Engineer: The target is endoribonuclease YbeY: MVRKIAKETLNALGSPDGELSICLVNDREITELNQKYLHRSHPTDVLAFSMREGAFSEINPQLLGDVVISVETAKRQAEEKGHSLAEEVCILLIHGILHLFGYNHETPTSDAKTMRKKEKELFRLMREKLIFPKK

The starting nanobody, numbered sequentially like the target, is: EVQLVESGGGVVQPGGSLRLSCAASGSVFRISTLAWYRQAPGKQRELVALITILGRILSADSVKGRFTISRVNAKDTVYLQMNSLRPEDTALYYCYMLVNVNNQLDDYWGQGTLVTVSS

Predicted structure:
Amino acid sequence: MVRKIAKETLNALGSPDGELSICLVNDREITELNQKYLHRSHPTDVLAFSMREGAFSEINPQLLGDVVISVETAKRQAEEKGHSLAEEVCILLIHGILHLFGYNHETPTSDAKTMRKKEKELFRLMREKLIFPKK
Amino acid sequence: EVQLVESGGGVVQPGGSLRLSCAASGSVFRISTLAWYRQAPGKQRELVALITILGRILSADSVKGRFTISRVNAKDTVYLQMNSLRPEDTALYYCYMLVNVNNQLDDYWGQGTLVTVSS
Repeated sequence: MVRKIAKETLNALGSPDGELSICLVNDREITELNQKYLHRSHPTDVLAFSMREGAFSEINPQLLGDVVISVETAKRQAEEKGHSLAEEVCILLIHGILHLFGYNHETPTSDAKTMRKKEKELFRLMREKLIFPKK
Repeated sequence: EVQLVESGGGVVQPGGSLRLSCAASGSVFRISTLAWYRQAPGKQRELVALITILGRILSADSVKGRFTISRVNAKDTVYLQMNSLRPEDTALYYCYMLVNVNNQLDDYWGQGTLVTVSS
């Protein structure tokens, strides 16, 4: 399922040959990464490690980067929002992939609004194309 | 402050082996993609190999099967094992570290370590 979501998301973004790695981890693992880099002590839901910038961008534009998702945080968010776990993982994966493409939600409000709009569009598309398990 | 210190370069005969090391400081190693680049005299700097945070490896075609990149997070160190060395591998080898998390980019280059392959 995660592989299908990633493939369809890349297709919708015009990069069907894009390469990325996805890792599902627990809260402890993602907190360690987030705390050391972002100086935050709380679990986060997703981290994206882009390779589309810096020296690597000149060598292989298809190599997008890595996405790390906390399954434990995804479960809690799914329950809070009334989503299945599969739907929440899809939302988080779309979010991470958009970061790999340079979308940013932590800067001026207009950039964050653009990213949210794209997330909703892609999630709607994924629901239309994919059958999510109820659990 | 992040610093990259390469070591392991030297003079070796064709067919020989060397292992390059790059030690990082500044506690961001685990969230970085690491690479080795090289630059021969009169040539452009080129990627030799990279290894992502999740362990995905990409190597230049000219070194596939001969060079192996690896990383040991506990030591904050990335390695390049170079086997079956050829005179055309002679170059200054650079360590490169990319930290680009949720669109916040920092990158770092080492000073380089010289590899000379000659009889």

Analyst: All structures and binding outcomes here are computed, not measured.

Engineer: Binder I31 in CDR1 rests on target L33, Y37 and F49, while N102 in CDR3 hydrogen-bonds to target A48's backbone and touches H99. Is I31->L/N102->Q predicted to improve on the starting template?

Analyst: No, a step backward. The mutant cannot be placed reliably, so contacts offer no explanation.

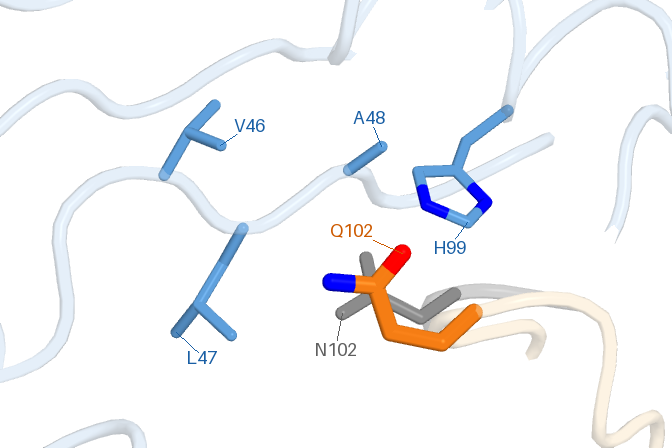
N102->Q near target V46, L47, A48 and H99, with the old side chain gray, the new orange and target residues blue. Dashes in these pictures mark polar contacts in a single prediction; the text follows the consensus of the predictions, so the two can differ.

Engineer: Binder L54 in CDR2 lies against target S21, C23 and D66. Would L54->T/N102->D hurt binding?

Analyst: No real effect is predicted, so the template stays. T54 hydrogen-bonds to target D66, perhaps offsetting the bonds to target A48 that D102 gives up.

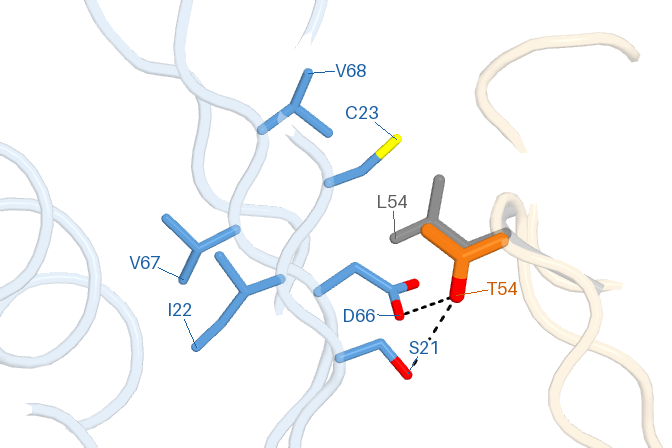
L54->T near target S21, C23 and D66.

Engineer: Binder I53 in CDR2 touches target F49. Would I53->V bind more weakly or more strongly?

Analyst: More strongly, by prediction, and it becomes the template. V53 keeps that contact, and the backbones of binder V53 and L54 now hydrogen-bond to target D66. The smaller side chain probably lets the loop settle closer.

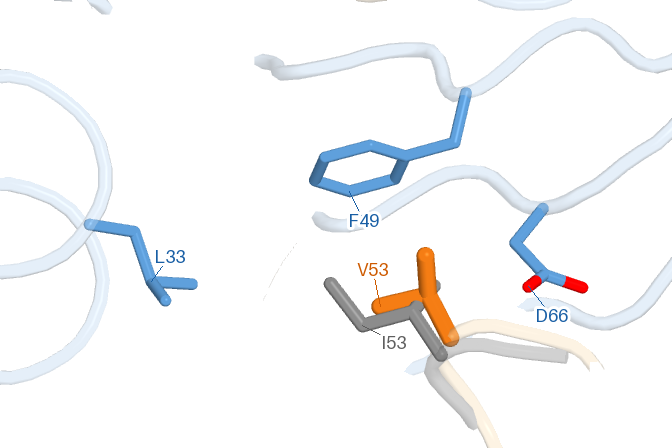
I53->V near target L33, F49 and D66.

Engineer: Binder V101 sits against target Y37 and F49, and N102 holds target A48. What is the expected outcome of V101->Y/N102->S?

Analyst: Probably diminished binding. No dependable pose emerges. Tyrosine may crowd the aromatic patch, but either mutation could be responsible.

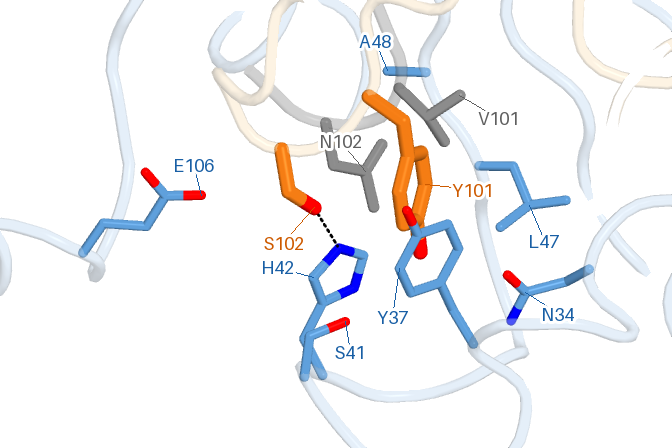
V101->Y/N102->S near target N34, Y37, L47 and A48.

Engineer: Is I31->L alone, against target L33, Y37 and F49, going to bind worse?

Analyst: No, about equally in the prediction, and it is not kept. Leucine touches the same residues. This suggests N102->Q drove the earlier loss, although that template differed.

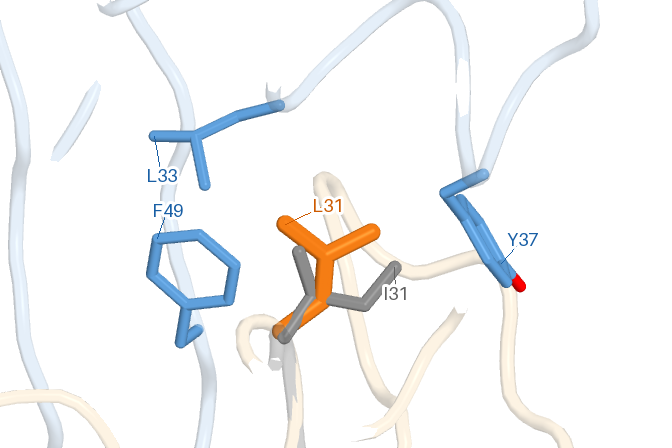
I31->L near target L33, Y37 and F49.

Engineer: Binder I31 occupies that patch, T33 meets target M51 and F56, and L58 grazes target I59 and N60. Is I31->M/T33->A/L58->N a predicted improvement?

Analyst: Yes, a large one, and all three join the template. M31 reaches target N34 and K36 as well as Y37 and F49. A33 keeps threonine's partners, and N58 only brushes target N60. Binder R56 loses its salt bridge to target E19. Flexible methionine and compact alanine may fit these surfaces better, but no single mutation can take the credit.

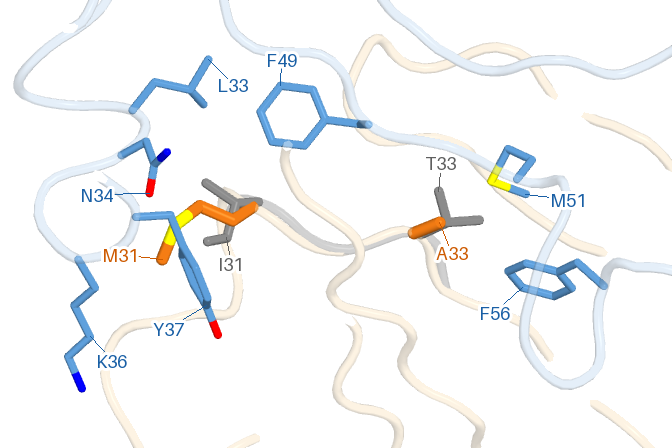
I31->M/T33->A near target N34, K36, Y37, F49, M51 and F56.

Engineer: Binder V53 and L54 hold target D66 and cover F49, S21, C23 and V68, while binder N102 holds target A48. Would V53->S/L54->M/N102->M hurt binding?

Analyst: Yes, it is predicted to hurt badly. S53 bonds to target D66 but leaves F49, M54 keeps only target S21, and M102 retains the backbone pairing with target A48. Losing CDR2's packing and backbone bonds is a plausible cause.

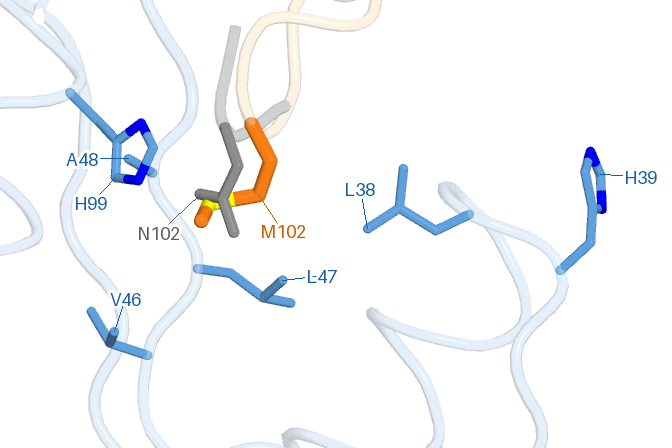
N102->M near target L38, L47, A48 and H99.

Engineer: Binder L54 covers the target strands around C23, N103 hydrogen-bonds to target H99, and L105 touches target E53. Would L54->S/N103->Y/L105->R be weaker or stronger?

Analyst: Far weaker, by prediction. With no trustworthy pose and three simultaneous mutations, the cause stays open.

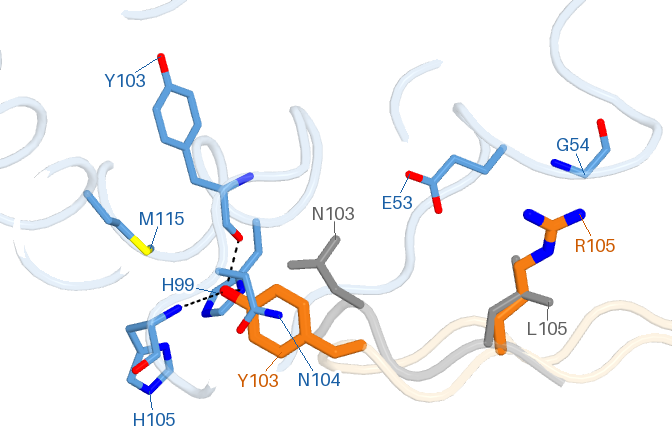
N103->Y/L105->R near target E53, H99 and Y103.

Engineer: Binder M31 lies along target N34, K36, Y37 and F49. T52 touches target M51 and bonds to D66, and R56 bonds to target L20's backbone. What is expected of M31->Y/T52->Y/R56->S?

Analyst: Probably much diminished binding. Y31 contacts target L33, K36 and Y37 but leaves F49, Y52 loses the hydrogen bond to target D66, and S56 bonds to target S21. The rings may be too bulky here.

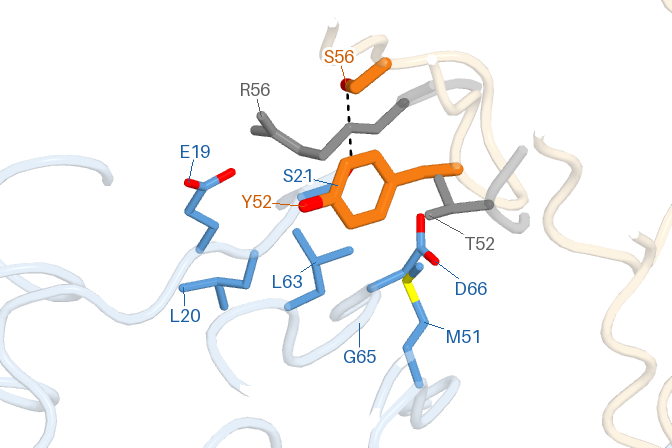
T52->Y/R56->S near target L20, S21, M51 and D66.

Engineer: Binder L54 spans target S21, C23, D66 and V68, and V101 meets target Y37 and F49. What is the net effect of L54->I/V101->P?

Analyst: A large predicted loss. P101 keeps valine's partners, but I54 covers only target S21, I22 and C23, and binder N103 loses a bond to target H99. Branching near the backbone or proline's rigidity may distort the loops.

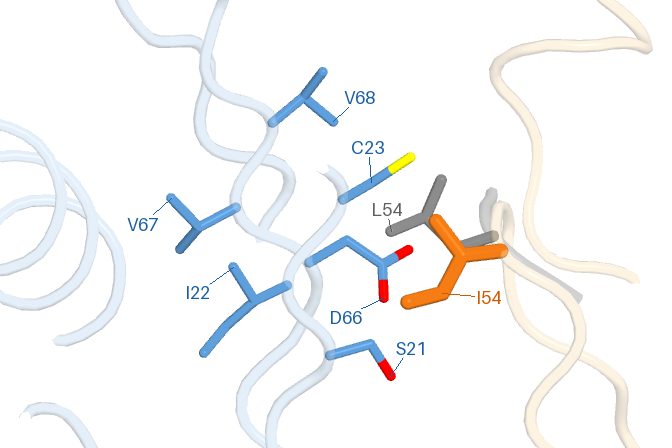
L54->I near target S21, I22, C23, D66 and V68.

Engineer: Binder R30 in CDR1 hardly reaches target L33. Is R30->I going to bind worse?

Analyst: No, about equal binding is expected, so R30 stays. I30 settles against target L33 and binder R56 regains its salt bridge to target E19, without evident benefit.

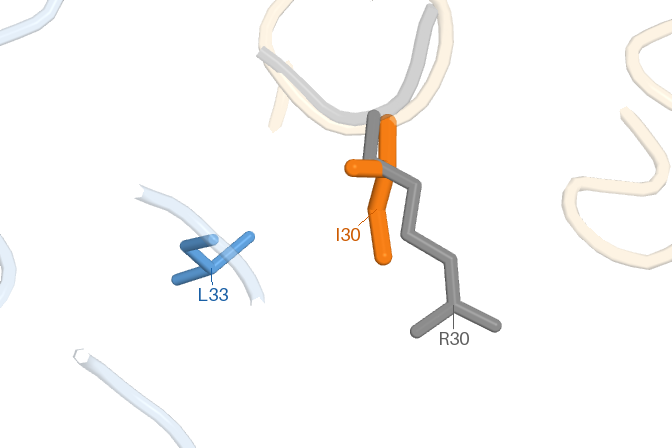
R30->I near target L33.

Engineer: Binder L98 in CDR3 leans on target F56, while L54 and N102 hold target D66 and A48. Is L54->Q/L98->Q/N102->Y predicted to improve on the template?

Analyst: No, a long step backward. Q98 adds bonds to the target backbone at E53 and A55, and Y102 bonds to target V46 instead of A48. Q54 retains only target S21. The new polar contacts may not repay the lost packing and the cost of shedding water.

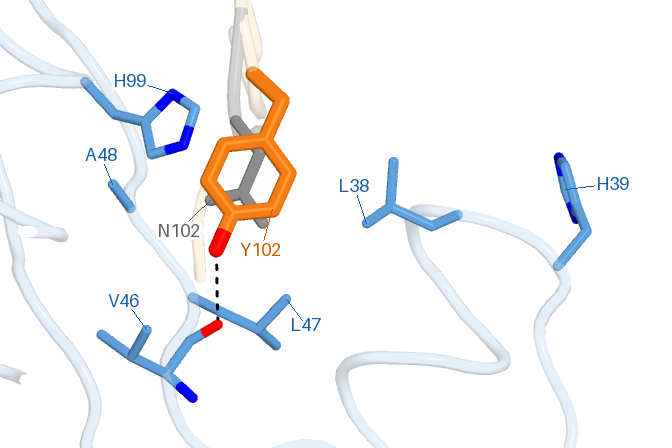
N102->Y near target L38, V46, A48 and H99.

Engineer: Binder Y96 in CDR3 presses against target A55 and F56 and hydrogen-bonds to A55's backbone. Would Y96->N hurt binding?

Analyst: Yes, it is predicted to hurt greatly. N96 makes no lasting contact, and binder A33 loses target F56. Asparagine is probably too short to replace either the ring or its hydroxyl.

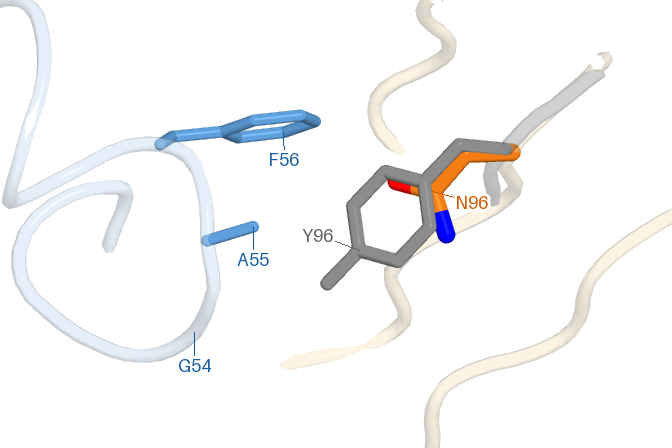
Y96->N near target G54, A55 and F56.

Engineer: Binder T52 contacts target M51 and D66, and binder D106 in CDR3 skims target Y37. Would T52->S/D106->E bind more weakly or more strongly?

Analyst: More strongly, the prediction says, and both enter the template. S52 preserves threonine's contacts, while binder E106 forms a salt bridge with target K36. Glutamate's extra reach may explain the gain, though neither mutation is tried alone.

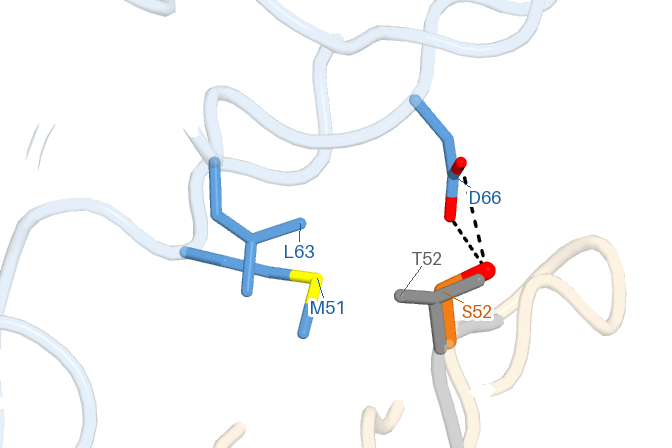
T52->S near target M51, L63 and D66.

Engineer: Binder A33 sits against target M51 and F56. What is the expected outcome of A33->E?

Analyst: Probably diminished binding. E33 keeps both and adds target F49, but these nonpolar neighbours likely suit a charge less well than alanine or threonine.

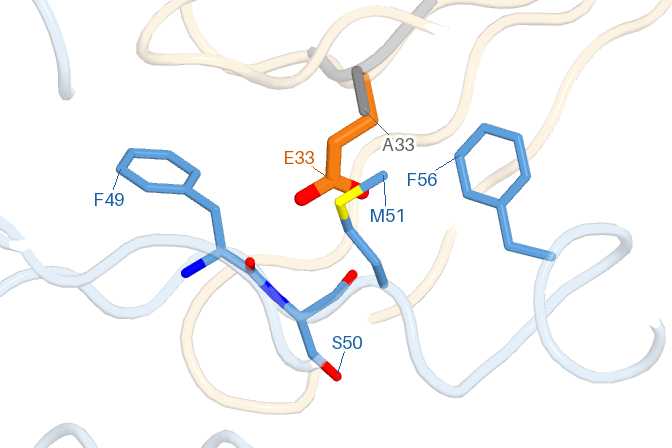
A33->E near target F49, M51 and F56.

Engineer: Binder L34 in CDR1 scarcely meets target F56, and V101 rests on target F49. What is the net effect of L34->W/V101->I?

Analyst: A large loss in modelled binding. The binder shifts, and neither new residue holds a steady contact. Position 34 typically points into a nanobody's core, so tryptophan may disturb the fold, though I101 could contribute.

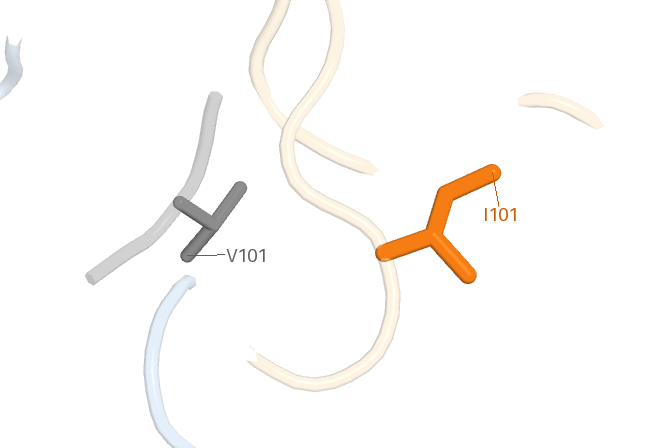
V101->I, with the old binder laid onto the new pose and no target residue close enough to draw.

Engineer: Binder L54 covers target S21 to C23, D66 and V68, N102 holds target A48, and L105 touches target E53. Is L54->F/N102->P/L105->I going to bind worse?

Analyst: Yes, far worse by prediction. F54 keeps its bond to target D66 but moves toward L33 and F49, and I105 keeps target E53. P102 touches only target L38. Proline lacks a backbone NH and restricts the loop, which may contribute.

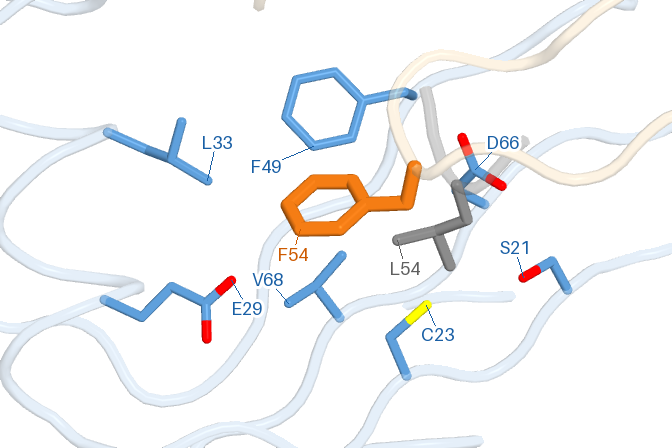
L54->F near target C23, L33, F49, D66 and V68.

Engineer: Is L34->Y, where the binder only grazes target F56, a predicted improvement?

Analyst: No, a large step backward. Y34 also just grazes it, while binder Q104 loses target Y37 and binder E106 loses target K36. As with tryptophan, a bulky ring probably disturbs the loops from within.

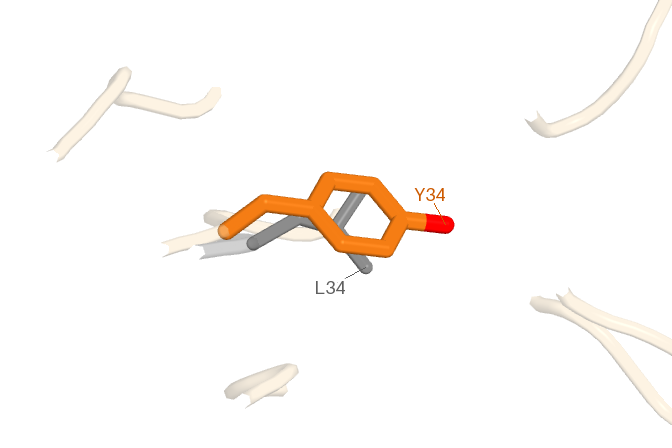
L34->Y, with no target residue close enough to draw.

Engineer: Which design is best overall?

Analyst: The template carrying I31->M/T33->A/T52->S/I53->V/L58->N/D106->E: EVQLVESGGGVVQPGGSLRLSCAASGSVFRMSALAWYRQAPGKQRELVALISVLGRINSADSVKGRFTISRVNAKDTVYLQMNSLRPEDTALYYCYMLVNVNNQLEDYWGQGTLVTVSS

It is predicted to bind far better than the start, with moderate confidence in its interface.

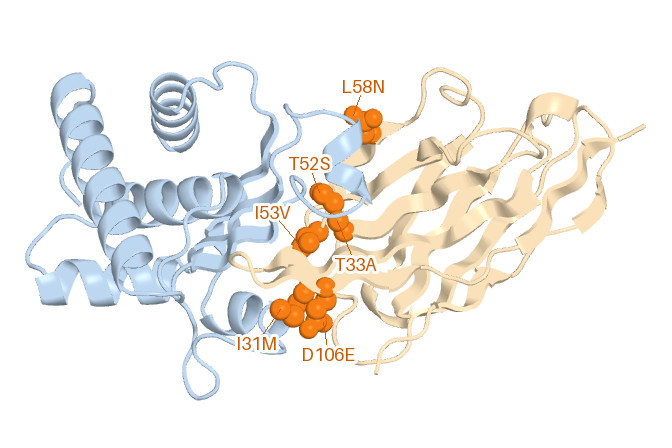
The final complex, with the target pale blue, the binder pale orange and side chains that differ from the start as orange spheres.

Engineer: What does this target want from a binder?

Analyst: The predictions favor a largely nonpolar cradle for target M51, A55 and F56, involving binder A33, Y37, L50, Y96 and L98. The clearest evidence supports tyrosine at 96 and a small, uncharged residue at 33. In CDR2 they favor compact S52 and V53, with V53 and L54 offering their backbones to target D66. Leucine suits 54, where only threonine appears in a mutant that holds level.

Binder M31 and V101 cover target F49, and binder E106 reaches target K36, though M31 and E106 arrive alongside other mutations. The binder's asparagines at 100, 102 and 103 bond to target S50, A48 and H99, with aspartate at 102 tolerated alongside T54.

The predictions disfavor large aromatics at binder position 34, glutamate at 33 and shortening 96. Less certainly, since the mutations come in groups, they also disfavor bulk at 52 and bulk or proline at 101 and 102.